# Minibinder variants against 7,8-dihydroneopterin aldolase

The target was 7,8-dihydroneopterin aldolase.

Target sequence: MFVQTVALKEVKFHAYHGFYPEEQLIGNHFLVDVEVTFTPKGNTEELEFTVNYEVINTVVTAEMKNTQKLLETVVKNILDQLISIYPFVTTAVVGIKKLHPPMPGEIGHSFVQLSYTSQK

Starting binder sequence: GLLTEAIVFYKFLEEKLPELLEYFKKVRGDDDEEAESILALAYMLARKGGFSAKQSAKYILANIGDEKIRENIDEVVEEFAEFLKKELQ

Backbone model:
């Protein structure tokens, strides 16, 4: 039995997600990671039996434009859409780093991640 | 007060980081008055949120600046702090 992984890593965005009002005015830089796993079917040359990372990119891009106060909402929305599109995935993980966040201290980034595991 | 600090922050960008300011205006399609209003408002919002003058400048510069600004962010922020002190004397 094989487990196949399809992922996009360190997808860069400038976007306006944030709790503080200056964040929705100036924005922040973000890095998004998406990773899904599944059991590959025997027909390996057909896109309908795998996860298309162009679809992942489309979903991520749309949600990064849909401004939210909490990154937890953004990761949840991305995850929900990917699971709906690809109900055969076994695991899915979405993580977002907010670079140079507006908070005290010497903080390079904050990080929010949500993980899904199928209960099949 | 905070409006005066915010105006000084904008003046700092004009005098010390004019290429950054021109880029910010170009990307947004802002004229000088619009850019001043946006940057001053962002600075004041950060200050009202409890951030120091340095922290407010650091947030804005890190997020509107290029990689060279970010790599040298602490030095640029110290330059602003000295500029602010001089302007408010």
């Amino acid at each position: 039995m094989f487990v196949q992984t399809v992922a996009l890593k360190e997808v860069k965005f400038h976007a306006y997600h944030g709790f503080y009002p200056e964040e929705q005015l100036i924005g922040n830089h973000f890095l998004v990671d998406v990773e899904v796993t599944f059991t590959p079917k025997g027909n390996t040359e057909e896109l309908e039996f795998t996860v298309n990372y162009e679809v992942i990119n489309t979903v991520v891009t749309a949600e990064m434009k849909n401004t939210q106060k909490l990154l937890e909402t953004v990761v949840k929305n991305i995850l929900d859409q990917l699971i709906s599109i690809y109900p055969f995935v076994t695991t899915a993980v979405v993580g977002i780093k907010k670079l140079h966040p507006p908070m005290p201290g010497e903080i390079g980034h904050s990080f929010v991640q949500l993980s899904y595991t199928s209960q099949k | 007060g905070l409006l005066t600090e915010a105006i000084v922050f904008y003046k700092f960008l004009e005098e010390k980081l004019p290429e950054l300011l021109e880029y910010f205006k170009k990307v947004r399609g802002d004229d000088d008055e619009e850019a001043e209003s946006i940057l001053a408002l962002a600075y004041m919002l950060a200050r009202k949120g409890g951030f120091s003058a340095k922290q407010s400048a650091k947030y804005i510069l890190a997020n509107i600046g290029d990689e060279k600004i970010r790599e040298n962010i602490d030095e640029v922020v110290e330059e602003f702090a000295e500029f602010l002190k001089k302007e408010l004397q």

All structures and outcomes here were predicted computationally, and none was tested by experiment.

1. Gly49Arg was superior by the score to the starting design and became the parent. Gly49, in binder helix 3, had made no lasting contact. Arginine lay against target Tyr20, formed a salt bridge with Glu22 and hydrogen-bonded to the Pro102 backbone. These additions apparently outweighed lost contacts at target Ile26 and Gly27.

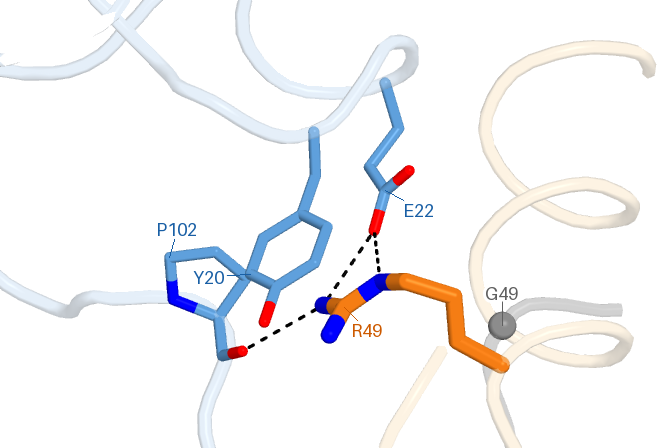
Gly49Arg is shown with the old residue in gray, the new side chain in orange, and target Tyr20, Glu22 and Pro102 in blue. Dashes in these pictures mark polar contacts in a single prediction; some don't hold up in repeat predictions, and the text doesn't count them.

2. Arg28Met/Arg49Met was expected to be a far weaker binder than the parent. Position 28 traded a hydrogen bond to the target's Leu25 backbone for contact with Tyr16. Met49 touched target Tyr20 and Pro21 but lacked arginine's salt bridge and hydrogen bond. Nonpolar contact seemed a poor replacement, although the two substitutions were not separated.

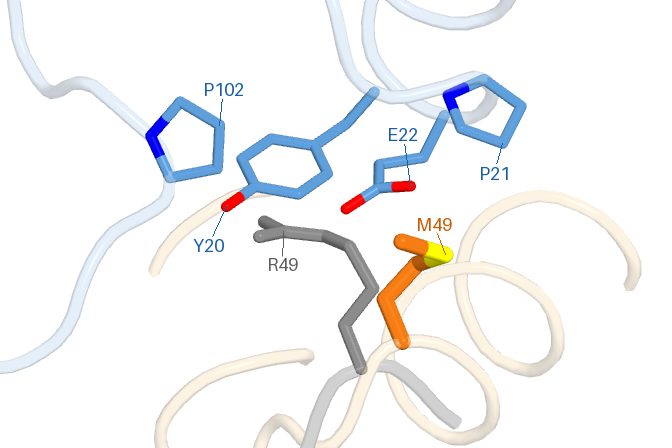
Arg49Met is shown beside target Tyr20, Pro21, Glu22 and Pro102.

3. Asn63Tyr was far inferior by the score. Asn63, in binder helix 4, had hydrogen-bonded to target His29 and the His100 backbone. The mutant could not be placed reliably on the target, so crowding by the larger ring was only a possible explanation.

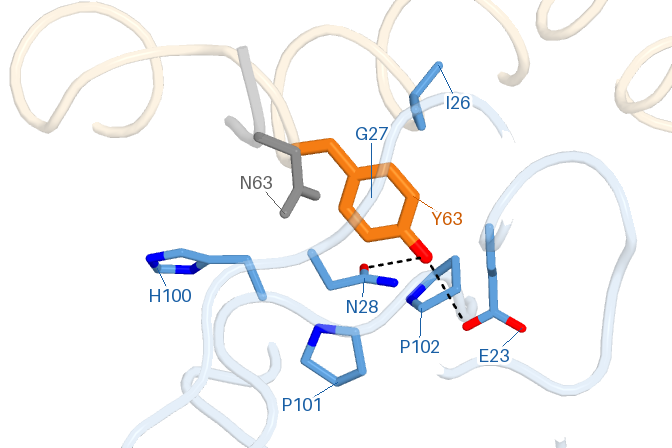
Asn63Tyr appears among target residues including Ile26, Gly27, Asn28 and His100.

4. With Leu41Phe/Arg70Lys, a weaker binder was expected. Phe41 met target Leu25 just as leucine had. Arg70, in binder helix 5, had rested on target His100, whereas the shorter lysine only grazed His29. That loss may have mattered, but the phenylalanine could also have contributed.

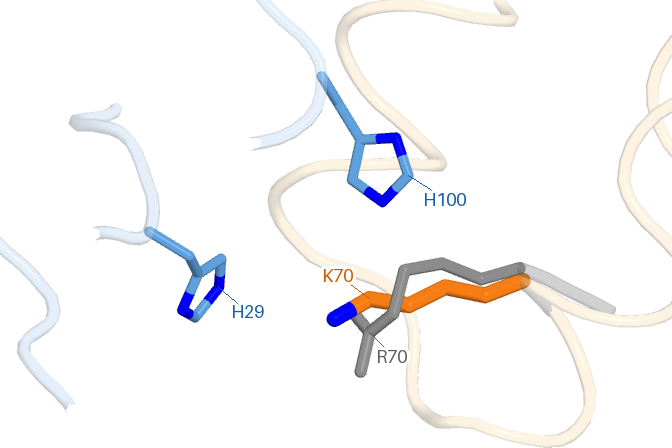
Arg70Lys is drawn with target His29 and His100.

5. Arg49Trp/Ile60Val was inferior by a wide margin on the score. It replaced both the arginine that paired with target Glu22 and an isoleucine that touched target Ile26. The modelled complex was too uncertain to show what either new side chain did.

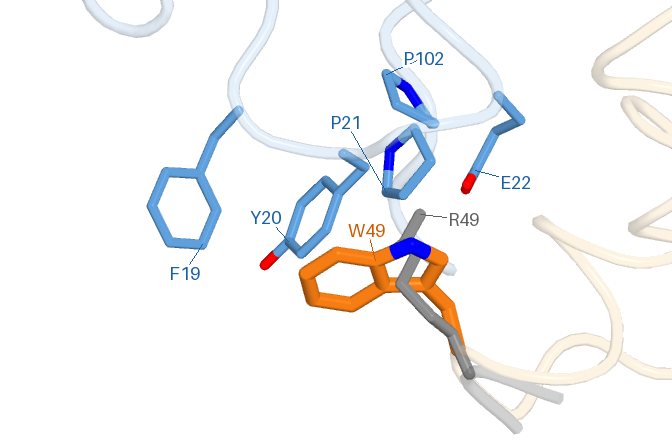
Arg49Trp, with the mutant overlaid on the parent's pose, is shown near target Phe19, Tyr20, Pro21, Glu22 and Pro102.

6. Arg49Phe/Lys58Asn gave a much weaker predicted binder. Phe49 lay against target Tyr20 and Pro21 without arginine's polar bonds, and Asn58 gave up the lysine's salt bridge to target Glu106. Removing the partners of two target glutamates at once plausibly explained the large decline.

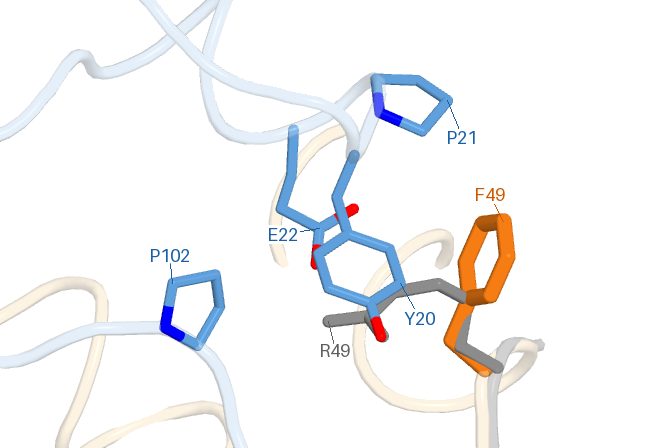
Target Tyr20, Pro21, Glu22 and Pro102 are drawn around Arg49Phe.

7. Gln55Phe/Ile60Thr was inferior to the parent by the score. In binder helix 4, Gln55 had only brushed target Pro104 and Gly105, while phenylalanine reached Met103. Thr60 still touched target Ile26, but a smaller, more polar side chain may have suited that hydrophobic partner less well. The contacts alone did not explain the result.

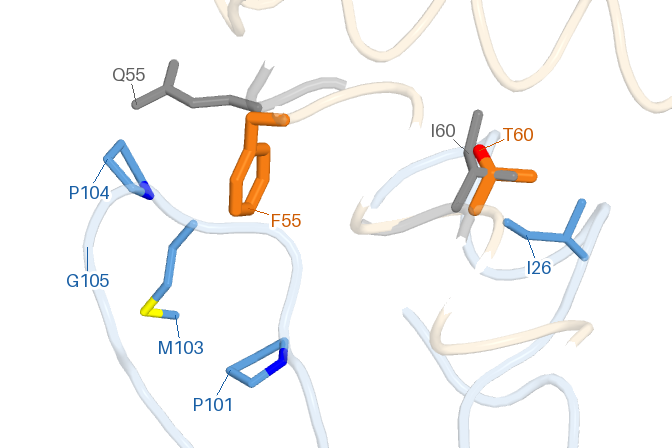
Gln55Phe/Ile60Thr is shown with target Ile26, Pro101, Met103, Pro104 and Gly105.

8. Arg49Tyr/Gln55Met was expected to bind more weakly. Tyr49 contacted target Phe19 and Tyr20, and Met55 settled on target Pro102 and Met103. However, arginine's polar bonds disappeared, and binder Phe51 left target Met103 and Pro104. The added nonpolar contact apparently did not cover these losses.

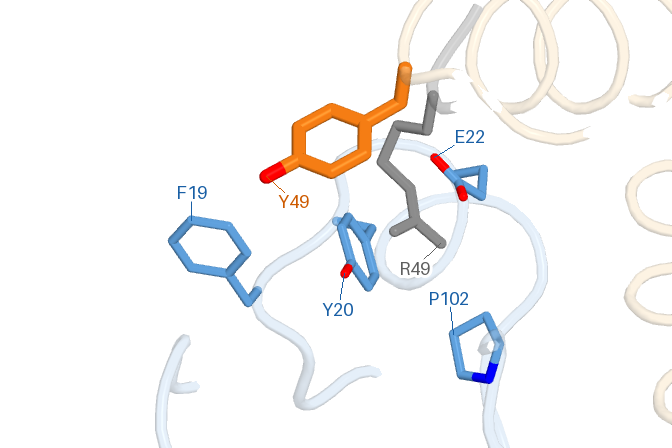
Arg49Tyr appears beside target Phe19, Tyr20, Glu22 and Pro102.

9. Tyr59Asn alone made the design far inferior by the score. From binder helix 4, tyrosine had spanned target Ile26, Pro101 and Pro102 and hydrogen-bonded to Asn28. Asparagine kept only the Pro102 contact, while binder Arg49 and Asn63 each lost a hydrogen bond to the target backbone. The ring probably bridged the two target segments and steadied its neighbours.

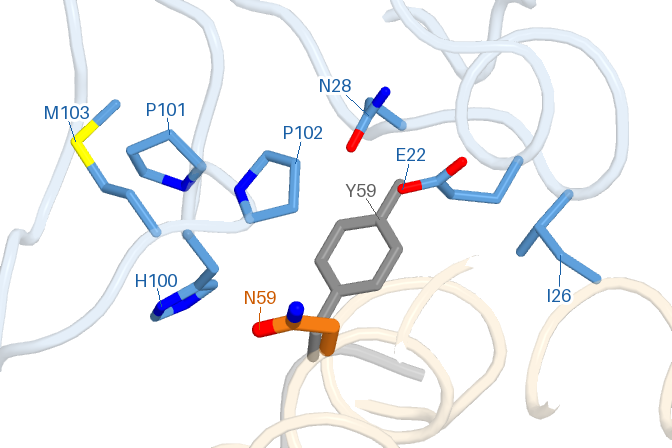
Tyr59Asn is drawn among target residues including Ile26, Asn28, Pro101 and Pro102.

10. Asp30Lys/Ala62Trp was expected to be a stronger binder, and both substitutions were carried forward. Ala62, in binder helix 4, had touched only target His100, whereas the broad indole covered His29, Leu99 and His100. Binder loop position 30 made no persistent contact before or after. Tryptophan was thus the likelier contributor, though an effect of the charge reversal could not be excluded.

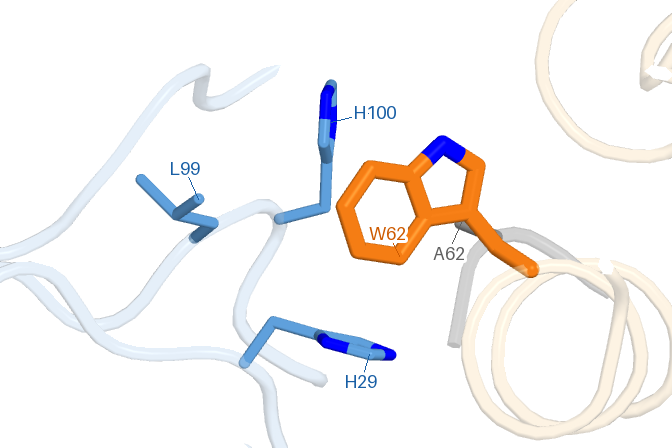
Ala62Trp is shown with target His29, Leu99 and His100.

11. Arg28Gln/Phe51Arg was about level with the new parent by the score and was not kept. Gln28 hydrogen-bonded to target Tyr16 in place of His14 and the Ile26 backbone. Arg51, in a binder loop, lost target Pro104 but stayed against Pro102 and Met103 and hydrogen-bonded to their backbones. Gains and losses seemed to cancel.

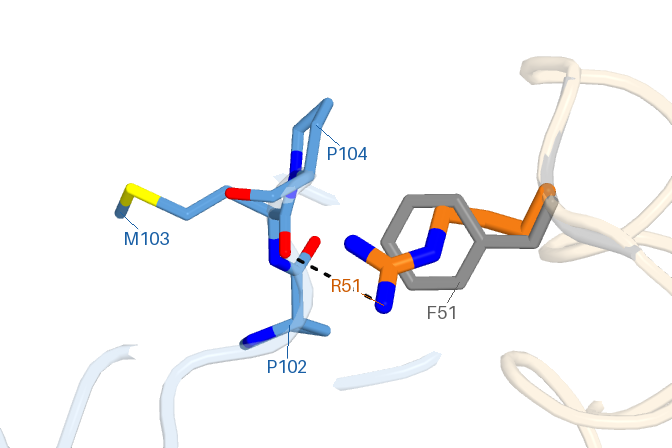
Phe51Arg appears alongside target Pro102, Met103 and Pro104.

12. Ile38Glu/Ala46Arg left predicted binding essentially unchanged, so the parent stayed. Glu38 kept little of isoleucine's contact with target Leu25. Where alanine had scarcely reached target Glu22, Arg46 formed a salt bridge to it and hydrogen-bonded to the Pro102 backbone. Binder Arg49 lost its own bond to that backbone, suggesting that the arginines competed for one partner.

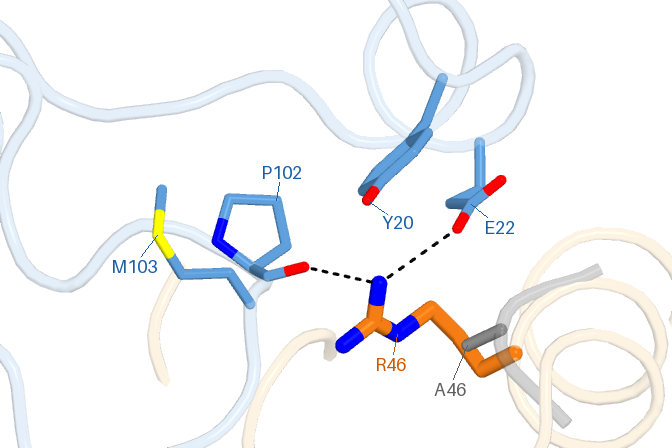
Ala46Arg is drawn with target Tyr20, Glu22, Pro102 and Met103.

13. Arg49Trp, this time by itself, was inferior by the score. Tryptophan rested on target Tyr20 and Pro21 but replaced neither the Glu22 salt bridge nor the Pro102 hydrogen bond. This isolated the cost of the exchange and suggested that polar bonds mattered more here than aromatic surface.

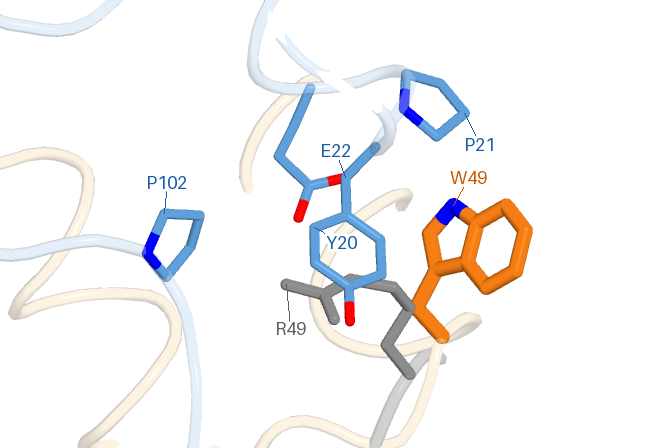
Arg49Trp is shown next to target Tyr20, Pro21, Glu22 and Pro102.

14. Ala46Met/Asn63Thr was superior by the score and became the parent. Met46 extended from binder helix 3 onto target Glu22 and Pro102, leaving the polar bonds of binder Arg49 intact. Thr63 kept asparagine's contact with target Ile26 and its main-chain hydrogen bond to His29, and added contact with Gly27. Either substitution, or both, may have improved the fit.

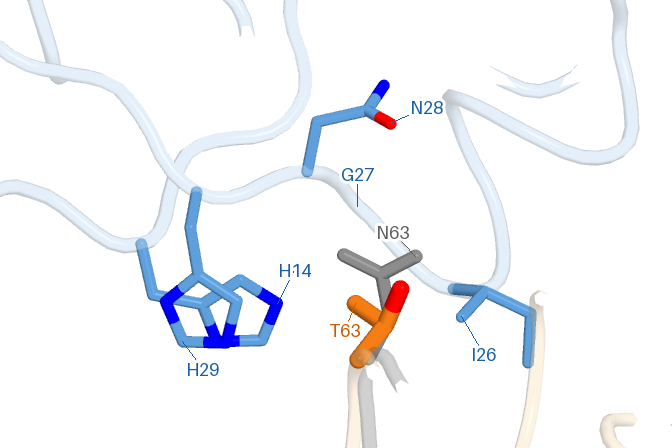
Asn63Thr appears with target His14, Ile26, Gly27, Asn28 and His29.

15. For Arg49Val/Thr63Ser, far weaker binding was predicted. The short valine held none of arginine's contacts. Ser63 exchanged threonine's packing for hydrogen bonds to target His14 and the Ile26 and Gly27 backbones. Losing arginine fitted the earlier pattern, but serine's share remained unknown.

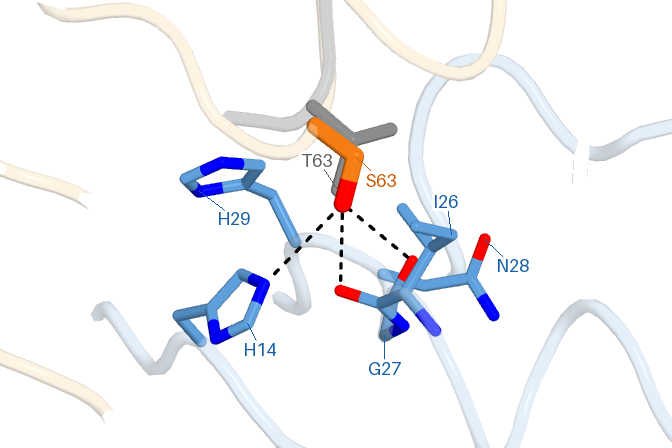
Thr63Ser is drawn beside target His14, Ile26, Gly27, Asn28 and His29.

16. Arg49Thr/Phe51Ala was greatly inferior by the score. Thr49 only skimmed target Glu22, and Ala51 lost the ring's contacts with target Pro102, Met103 and Pro104. Shortening both side chains probably left this part of the target poorly covered.

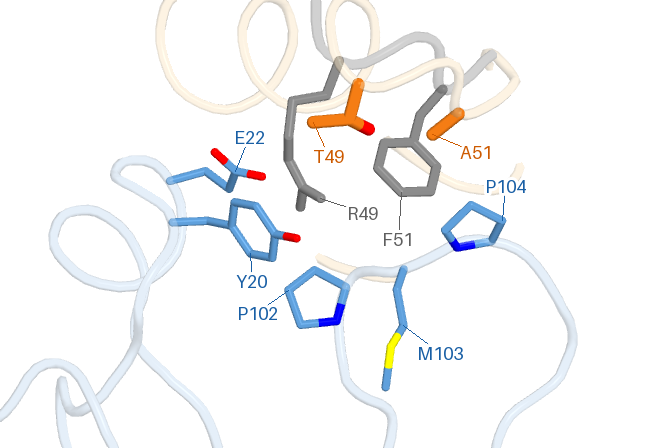
Arg49Thr/Phe51Ala is shown with target Tyr20, Glu22, Pro102, Met103 and Pro104.

The best design overall was mutant 14, which carried Asp30Lys/Ala46Met/Gly49Arg/Ala62Trp/Asn63Thr. It was far superior to the start by the score, and its interface was predicted with confidence.

Final binder sequence: GLLTEAIVFYKFLEEKLPELLEYFKKVRGKDDEEAESILALAYMLMRKRGFSAKQSAKYILWTIGDEKIRENIDEVVEEFAEFLKKELQ

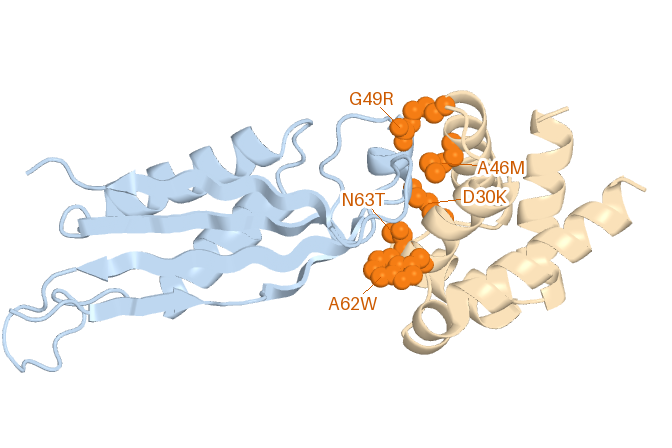
The final complex is shown with the target in pale blue, the binder in pale orange and the side chains that differ from the start as orange spheres.

The predictions favored a binder that engaged two target segments together, Tyr20 to His29 and Leu99 to Glu106. The clearest preferences were for binder Arg49, whose long, charged side chain linked target Glu22 to the Pro102 backbone, and binder Tyr59, whose ring spanned target Ile26 and Pro102. Paired substitutions also supported, less directly, a large aromatic at binder position 62, methionine at 46 and a compact threonine at 63.

Around these, the favored design kept aliphatic side chains at 38, 41 and 60 against target Leu25 and Ile26, and a lysine at 58 opposite target Glu106. Position 51 appeared to need enough length to reach target Pro102 and Met103, which phenylalanine and arginine both supplied. The predictions argued against replacing binder Arg49 with an uncharged residue, shrinking Tyr59 to asparagine or placing a bulky tyrosine at 63, and they showed no net gain from the mutant with a second arginine at 46.